User: A proline in a loop of the target, the Imm33 domain-containing immunity protein from Actinomycetes, is ringed by side chains from my nanobody.

Target sequence: MEFIPNAGACLATLNVINRTGVVRWMVRVPSQMPADNGWQIMSHLDTTEYLNDLANWQIVDFNDLCAIEPALIGIWDMPVGSDLQIVRDDRIRIFDTPTGREIPVEAWYVPPDKRA

Starting nanobody: QVQLQESGGGLVQPGGSLRLSCAASGFTISDYVMSWVRQAPGEGREWVSSISFYLAIKYYADSVKGRFTIARDNVKNTLYLLMDSLKSDDTAVYYCARIDFGTYEVEISWGQGTQVTVSS

Predicted starting complex, target first:
């Protein structure tokens, strides 16, 4: 399913891809390749040792991850340098990692077919 | 018994340097996002700098980029802020903070603060 036109590819951990964990931590870094959108998507289970092992990462289509975790649609166009956490209570909330401030829903990306 | 104790503040002339320290106890600082936040008289709190947990990614407010350096010493369980090229606008109480991103809530723990005054 395509939620975002031309979203490209990103890196994600196996715990995200295999649904062993839930998406928790998202960082956007500079990319040298046009097809790589710079997102790195990590799960709540991912320890430092796990993240330091390249075998635990794969390149995946960003829209495929949006099917796993729809909150990723909302972060799509946040700039390089973004570092974000998902915190879950009665709804999904996104926080800026460095400051602990919530990213308001008004700032989330809205796909073209869902815009007023 | 989470405790954060800032030190190293003081009076300094414009262009001077200071090193702030934040001694942490009751938790391991590399497991959390650690931050410096400042508050000038009569103003709200302004985020200054953070260091991400495990990967030690460092973040700076635009107002301090190139002048301030955040660092941590995991052996001493201590967070640092090296401040160079200080300006009068840097005058504030500087707080150390721990950000805990839990499953259901975000919790911030604060130190008592250390005063930095930049004056001729």
């Amino acid at each position: 399913m395509e939620f975002i036109p031309n979203a490209g590819a990103c890196l994600a951990t196996l715990n995200v891809i295999n649904r062993t964990g839930v998406v928790r931590w998202m960082v956007r870094v500079p990319s040298q390749m046009p097809a790589d959108n710079g997102w790195q998507i990590m799960s709540h289970l991912d320890t430092t040792e796990y993240l330091n092992d390249l075998a635990n990462w794969q390149i995946v289509d960003f829209n495929d991850l949006c099917a796993i975790e729809p909150a990723l649609i909302g972060i799509w166009d946040m700039p390089v340098g973004s570092d974000l956490q998902i915190v879950r209570d009665d709804r999904i909330r996104i926080f800026d990692t460095p400051t602990g401030r919530e990213i308001p829903v008004e700032a989330w990306y809205v796909p073209p077919d869902k815009r007023a | 018994q989470v405790q954060l104790q800032e030190s190293g503040g003081g009076l300094v002339q414009p262009g001077g340097s200071l090193r702030l320290s934040c001694a942490a106890s009751g938790f391991t600082i590399s497991d959390y996002v650690m931050s410096w936040v400042r508050q000038a008289p009569g103003e709200g709190r302004e985020w200054v700098s953070s260091i991400s947990f495990y990967l030690a990614i460092k973040y700076y407010a635009d107002s301090v980029k190139g002048r301030f350096t955040i660092a941590r010493d995991n052996v001493k369980n201590t967070l640092y802020l090296l401040m160079d090229s200080l300006k009068s606008d840097d005058t504030a109480v500087y707080y150390c903070a721990r950000i805990d991103f839990g499953t259901y809530e975000v919790e911030i723990s604060w130190g008592q603060g250390t005063q930095v005054t930049v004056s001729s």

What surrounds that proline?

Reply: It is target P98, numbering each chain sequentially rather than by an antibody scheme. Binder S35 and S50 hydrogen-bond to its backbone, while V33, S50 and Y59 rest against it. Elsewhere, CDR2 meets target W25 and T48, and CDR3 reaches target R24, R88 and F95. All structures and outcomes here are computed rather than measured, so real binding may differ.

User: With the start as the reference, is there any binding penalty from Y59L?

Reply: Yes, a large predicted penalty. In CDR2, Y59 lies against target D83 and P98 and hydrogen-bonds to D83. Leucine has neither the ring nor the hydroxyl, which may explain why the variant cannot be placed reliably.

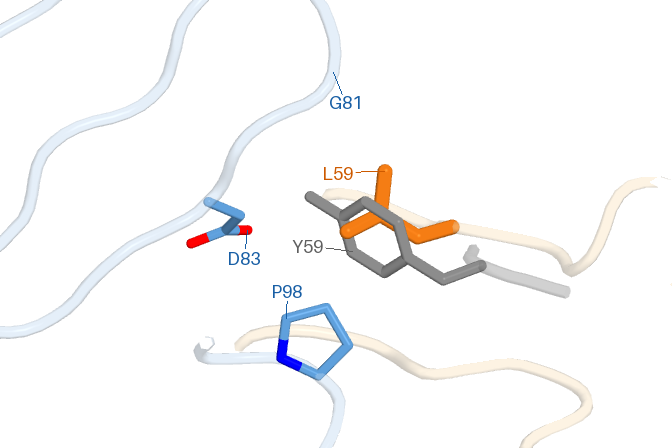
Y59L beside target G81, D83 and P98, with the old side chain gray, the new one orange and target residues blue. The close-ups each come from a single predicted structure, whose polar contacts are dashed; the text goes by what most predictions agree on, which may be fewer bonds.

User: Do F53E, Y59R and G102E make the binder stick better?

Reply: No, predicted binding is worse. The swaps remove the CDR2 rings touching target W25 and P98, and add a charge where CDR3 grazes target R24 and V87. The new pose is uncertain, and no single swap can be blamed.

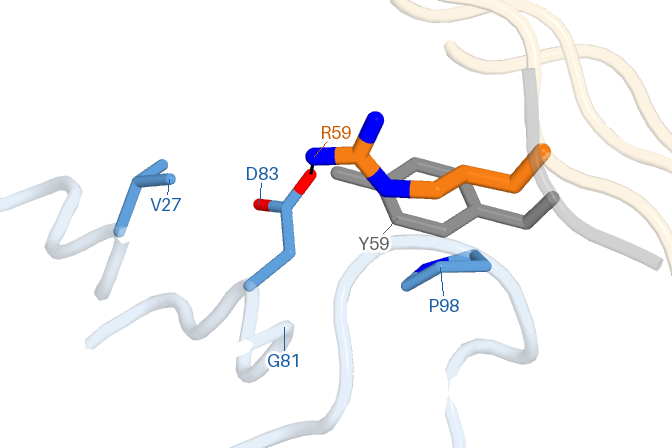
Y59R with target V27, G81, D83 and P98.

User: How would T103F change engagement with the target?

Reply: It greatly strengthens modelled engagement, and this variant becomes the reference. This CDR3 position keeps its backbone-to-backbone hydrogen bond with target R88, and the ring adds packing against target H44 and R88. Binder framework residue W47 also gains a hydrogen bond to the target's P98 backbone. A broad ring plausibly covers histidine and arginine better than a short threonine can.

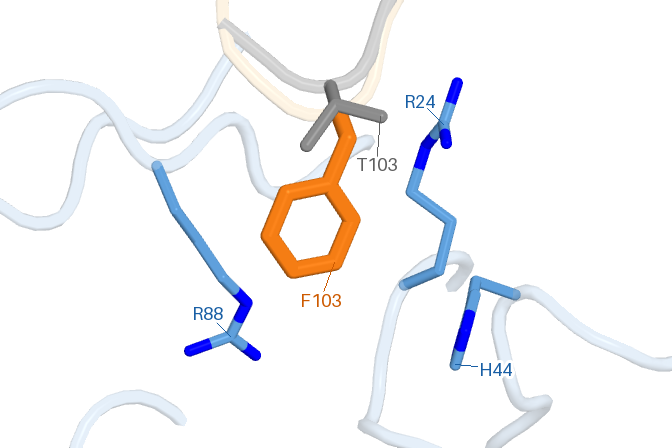
T103F with target R24, H44 and R88.

User: If the reference acquires V33I, which way would binding move?

Reply: Downward, the prediction suggests. In the reference, CDR1's V33 only brushes target T97 and P98, whereas isoleucine settles against T97 alone. These contacts do not clearly explain the loss.

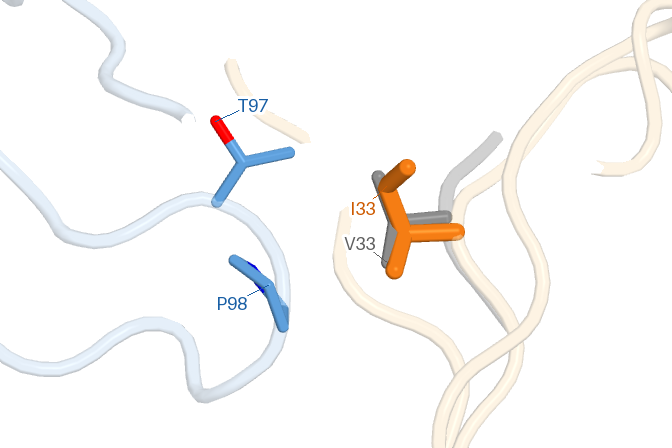
V33I with target T97 and P98.

User: Any penalty from T28S, Y54I and Y104D together?

Reply: None is predicted, and no bonus either. Position 28 in CDR1 makes no lasting contact either way. In CDR2, I54 still meets target W25 and L51 but loses T48, while CDR3's D104 rests against target D89. Binder F53 and F103 lose their packing on target W25 and H44, respectively, so those contacts may be dispensable or compensated here.

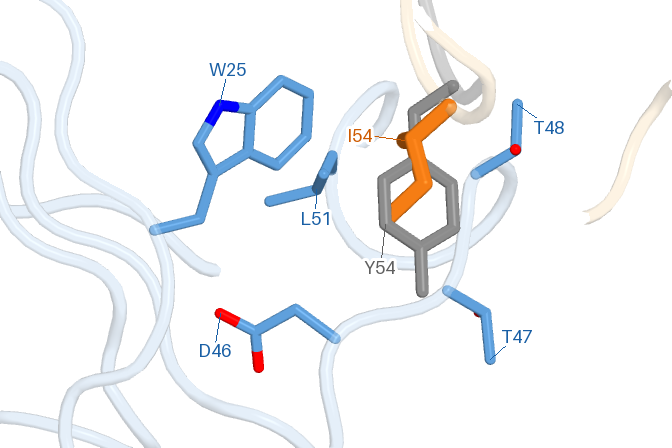
Y54I with target W25, T48 and L51.

User: Does Y59S improve the binder's hold?

Reply: No, it makes computed binding worse. Serine still touches target P98 but loses both the packing and the hydrogen bond with target D83. A hydroxyl apparently needs tyrosine's reach to serve here.

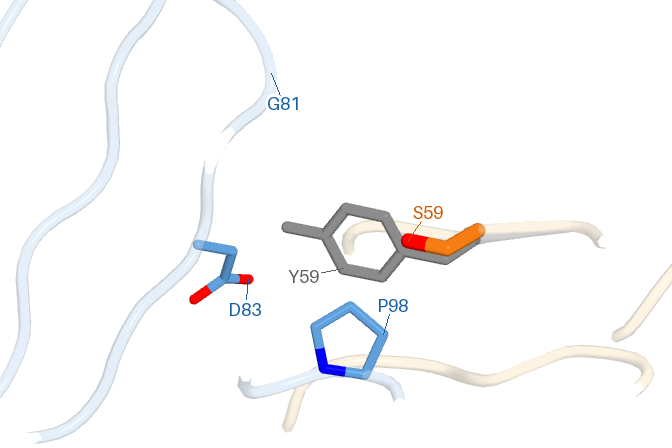
Y59S with target G81, D83 and P98.

User: What would G102L and F103L do to engagement?

Reply: They are expected to weaken it. L102 makes a backbone hydrogen bond to target R24, and L103 keeps the backbone bond with target R88. However, the ring's packing against target H44 and R88 disappears, and binder V106 parts from target V87. Lost packing may outweigh the new bond, though the swaps are not separated.

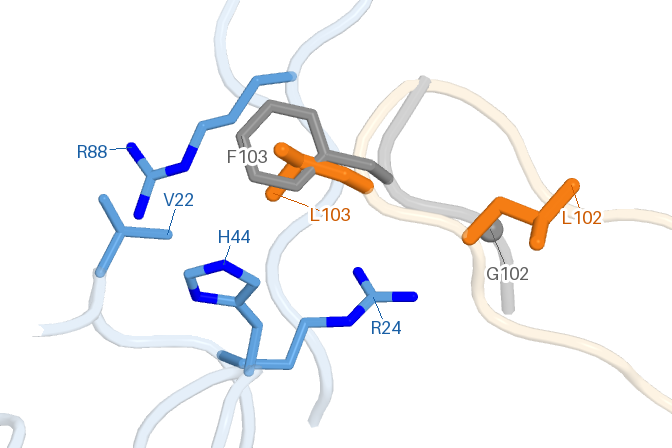
F103L and G102L with target V22, R24, H44 and R88.

User: Suppose the reference takes on S50L, G102M and V106M. Where does binding go?

Reply: Sharply downward in the prediction, with no dependable pose. In the reference, CDR2's small S50 bonds to the target's P98 backbone, and CDR3's V106 fits against target V87 and F95. All three swaps add bulk and one removes a hydroxyl, so crowding and a lost bond are plausible causes.

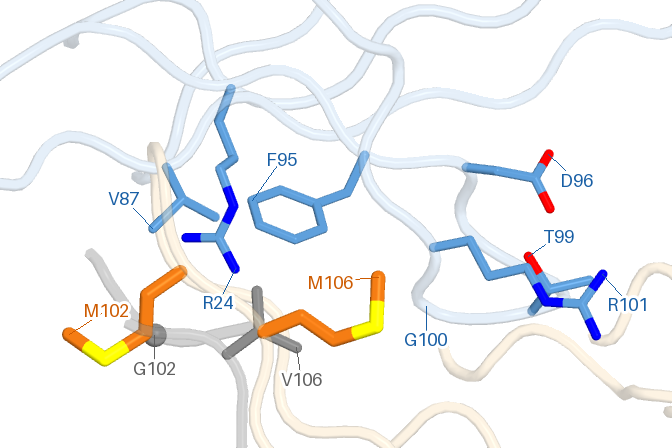
V106M and G102M laid onto the reference pose, near target R24, V87 and F95.

User: Is there a cost to S50F, Y59H and F101N?

Reply: Yes, a heavy predicted cost, and the binder's placement becomes uncertain. The first two swaps replace the side chains bonding to target P98 and D83. The third takes away a CDR3 ring nestled among target Q85, F95, T97 and G100, a surface that small, polar asparagine probably covers poorly. Their separate contributions are unknown.

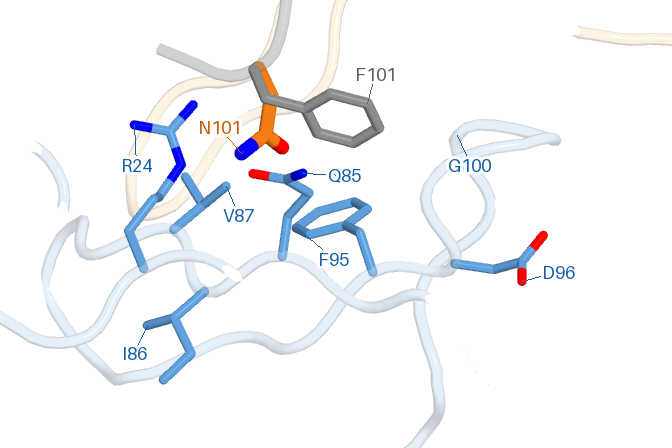
F101N laid onto the reference pose, near target R24, Q85, F95 and G100.

User: Would Y54F, Y59V and V106E give a better grip?

Reply: No, modelled binding is much worse, without a trustworthy pose. Position 54 keeps a ring, but valine cannot supply Y59's hydrogen bond to target D83, and glutamate brings charge to a position facing the target's nonpolar V87 and F95. Either could hurt, although Y54F cannot be cleared.

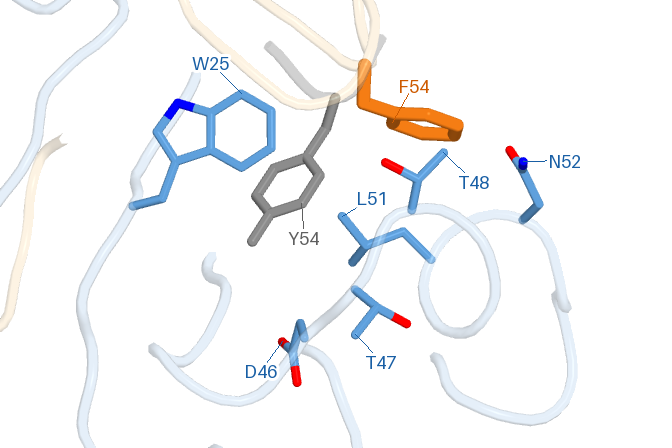
Y54F with target W25, T48, L51 and N52.

User: How does engagement respond to I57N, Y59F and F101Q?

Reply: Predicted engagement weakens greatly, and no reliable pose emerges. CDR2's I57 only skims target D83 in the reference. The likelier causes, neither isolated here, are losing the Y59 hydroxyl that serves target D83 and the F101 ring beside target F95.

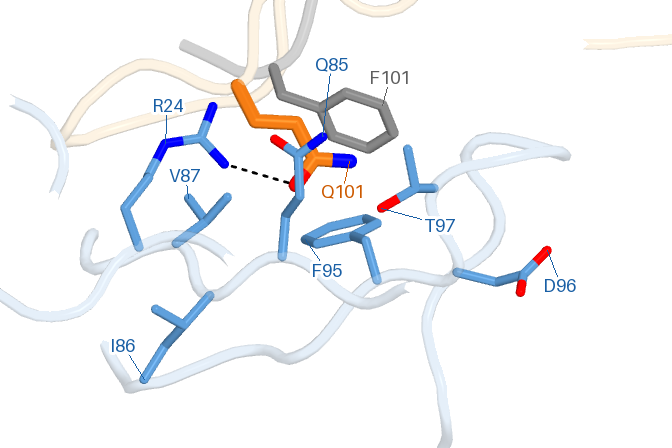
F101Q with target R24, Q85, F95 and T97.

User: With F53L, L55I and F103L, which direction would binding take?

Reply: Steeply downward, as computed. Yet L53 still meets target W25, and L103 keeps contact with target H44 and the backbone bond with R88. CDR2's I55 just grazes target N52. Position 103 loses its packing on target R88, as does binder Y54 on target T48, but these modest changes hardly explain so large a drop.

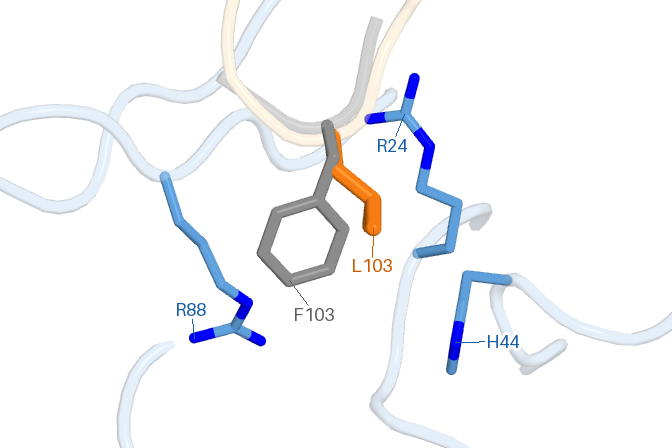
F103L with target R24, H44 and R88.

User: Any penalty from Y104D alone?

Reply: Neither a penalty nor a bonus is expected. Tyrosine lightly touches target V87, R88 and D89, while aspartate sits against D89. The ring seems to contribute little here.

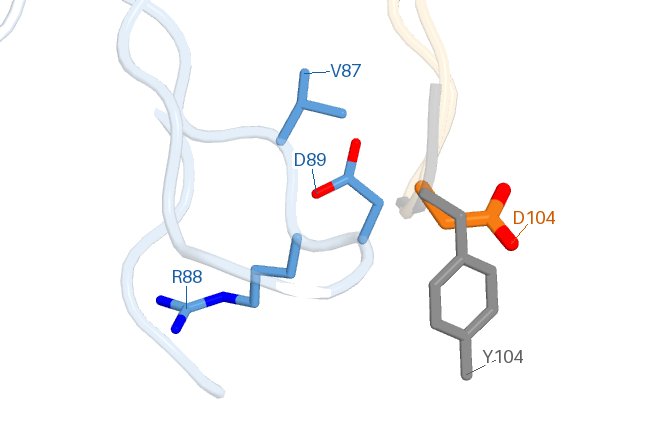
Y104D with target V87, R88 and D89.

User: Does the binder stick better with S50I, Y59I and G102D?

Reply: No, predicted binding is far worse, and the pose changes. Binder I50 now meets target I59, the binder's own I59 lies against target A9, I59, V60 and D61, and binder D102 brushes target L54. Isoleucine side chains cannot make the former hydrogen bonds to target P98 and D83, which may help set the original orientation.

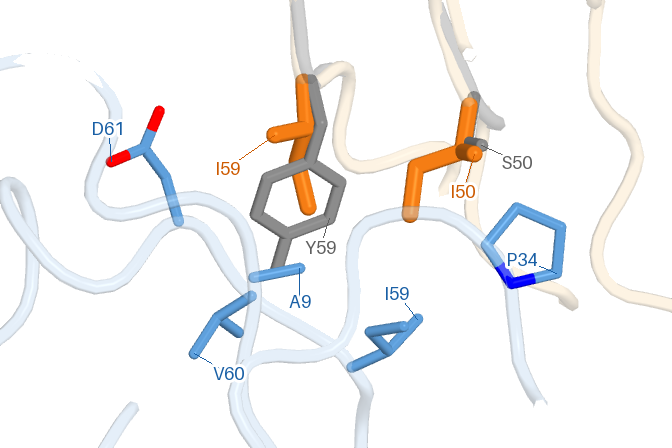
Y59I and S50I, with the old binder laid onto the new pose, near target A9, I59, V60 and D61.

User: How would F53P and I57R alter engagement?

Reply: They strengthen predicted engagement, and both join T103F in the reference. Proline preserves the contact with target W25. Where I57 only skims target D83, the longer arginine lies against target V27 and hydrogen-bonds to Q40. Binder Y54 and I99 lose their packing on target T48 and T99, respectively. Arginine's reach may help, as may proline's stiffening of CDR2, but the credit belongs to the pair.

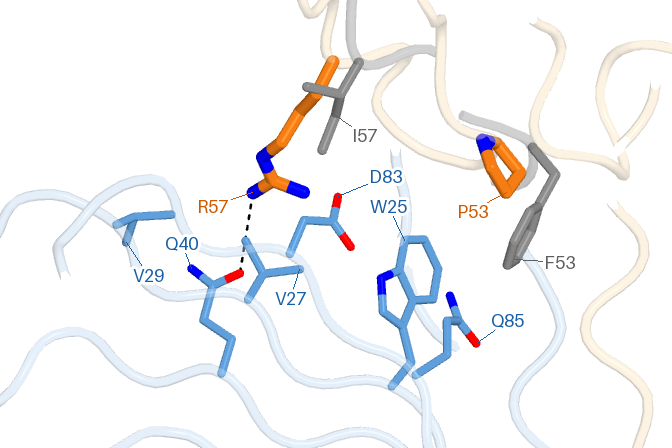
I57R and F53P with target W25, V27, Q40 and D83.

User: If this reference acquires E105D, where does binding move?

Reply: Probably nowhere, as the prediction stays flat. Both acidic residues make only glancing contact with target V87, so shortening this CDR3 side chain seems to change little.

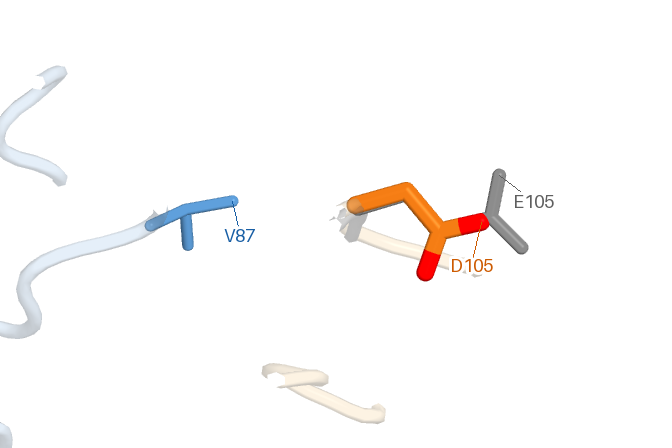
E105D with target V87.

User: Any binding penalty from S52T, F101Y and Y104D?

Reply: None; they bring a predicted bonus, and all three are kept. Y101 retains the backbone bond to target R24 and the packing against Q85, F95 and T97. It stops packing on target G100 but gains hydrogen bonds to the backbone of D96, T97 and G100. In CDR2, T52 adds faint contacts with target W25 and T97, while D104 remains peripheral. Binder V33 and I99 lose their packing on target T97 and G100, respectively. The new tyrosine hydroxyl is an attractive explanation, especially as Y104D alone is neutral in an earlier reference, but S52T may contribute.

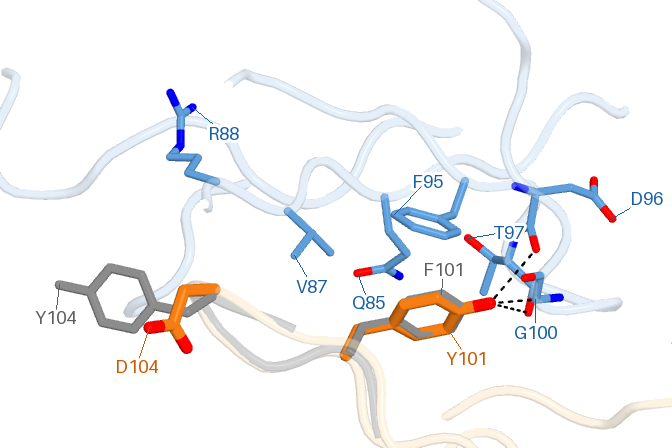
F101Y and Y104D with target Q85, R88, F95, D96, T97 and G100.

User: Which variant ranks highest overall?

Reply: The one carrying S52T, F53P, I57R, F101Y, T103F and Y104D. It is predicted to bind far better than the start, with a confidently modelled interface.

Its sequence: QVQLQESGGGLVQPGGSLRLSCAASGFTISDYVMSWVRQAPGEGREWVSSITPYLARKYYADSVKGRFTIARDNVKNTLYLLMDSLKSDDTAVYYCARIDYGFDEVEISWGQGTQVTVSS

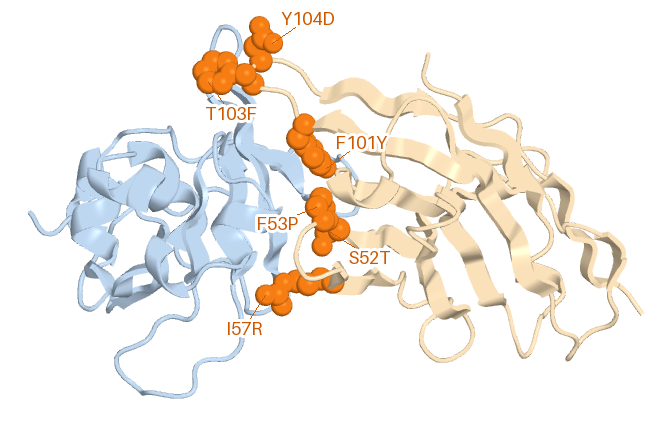
The whole final complex, with the target pale blue, the binder pale orange and side chains that differ from the start as orange spheres.

User: What does this target want from a binder?

Reply: The predictions favor hydrogen-bond donors around the target's P98 backbone, supplied by binder S35, W47 and S50, and a tyrosine at binder position 59 spanning target P98 and D83. In CDR3, they favor aromatic residues at 101 and 103, with tyrosine reaching the target backbone from D96 to G100 and phenylalanine lying against target R88. Nonpolar V106 covers target V87 and F95. In CDR2, they favor P53 and R57 as a pair, against target W25 and V27, with Y54 beside target L51 and N52.

Binder positions 104 and 105 appear to tolerate aspartate. The predictions argue against replacing Y59 or enlarging V33 to isoleucine. Less directly, since the evidence comes from combined swaps, they also discourage bulk at 50, polar residues without a ring at 101, replacing G102, leucine at 103, and longer or charged side chains at 106.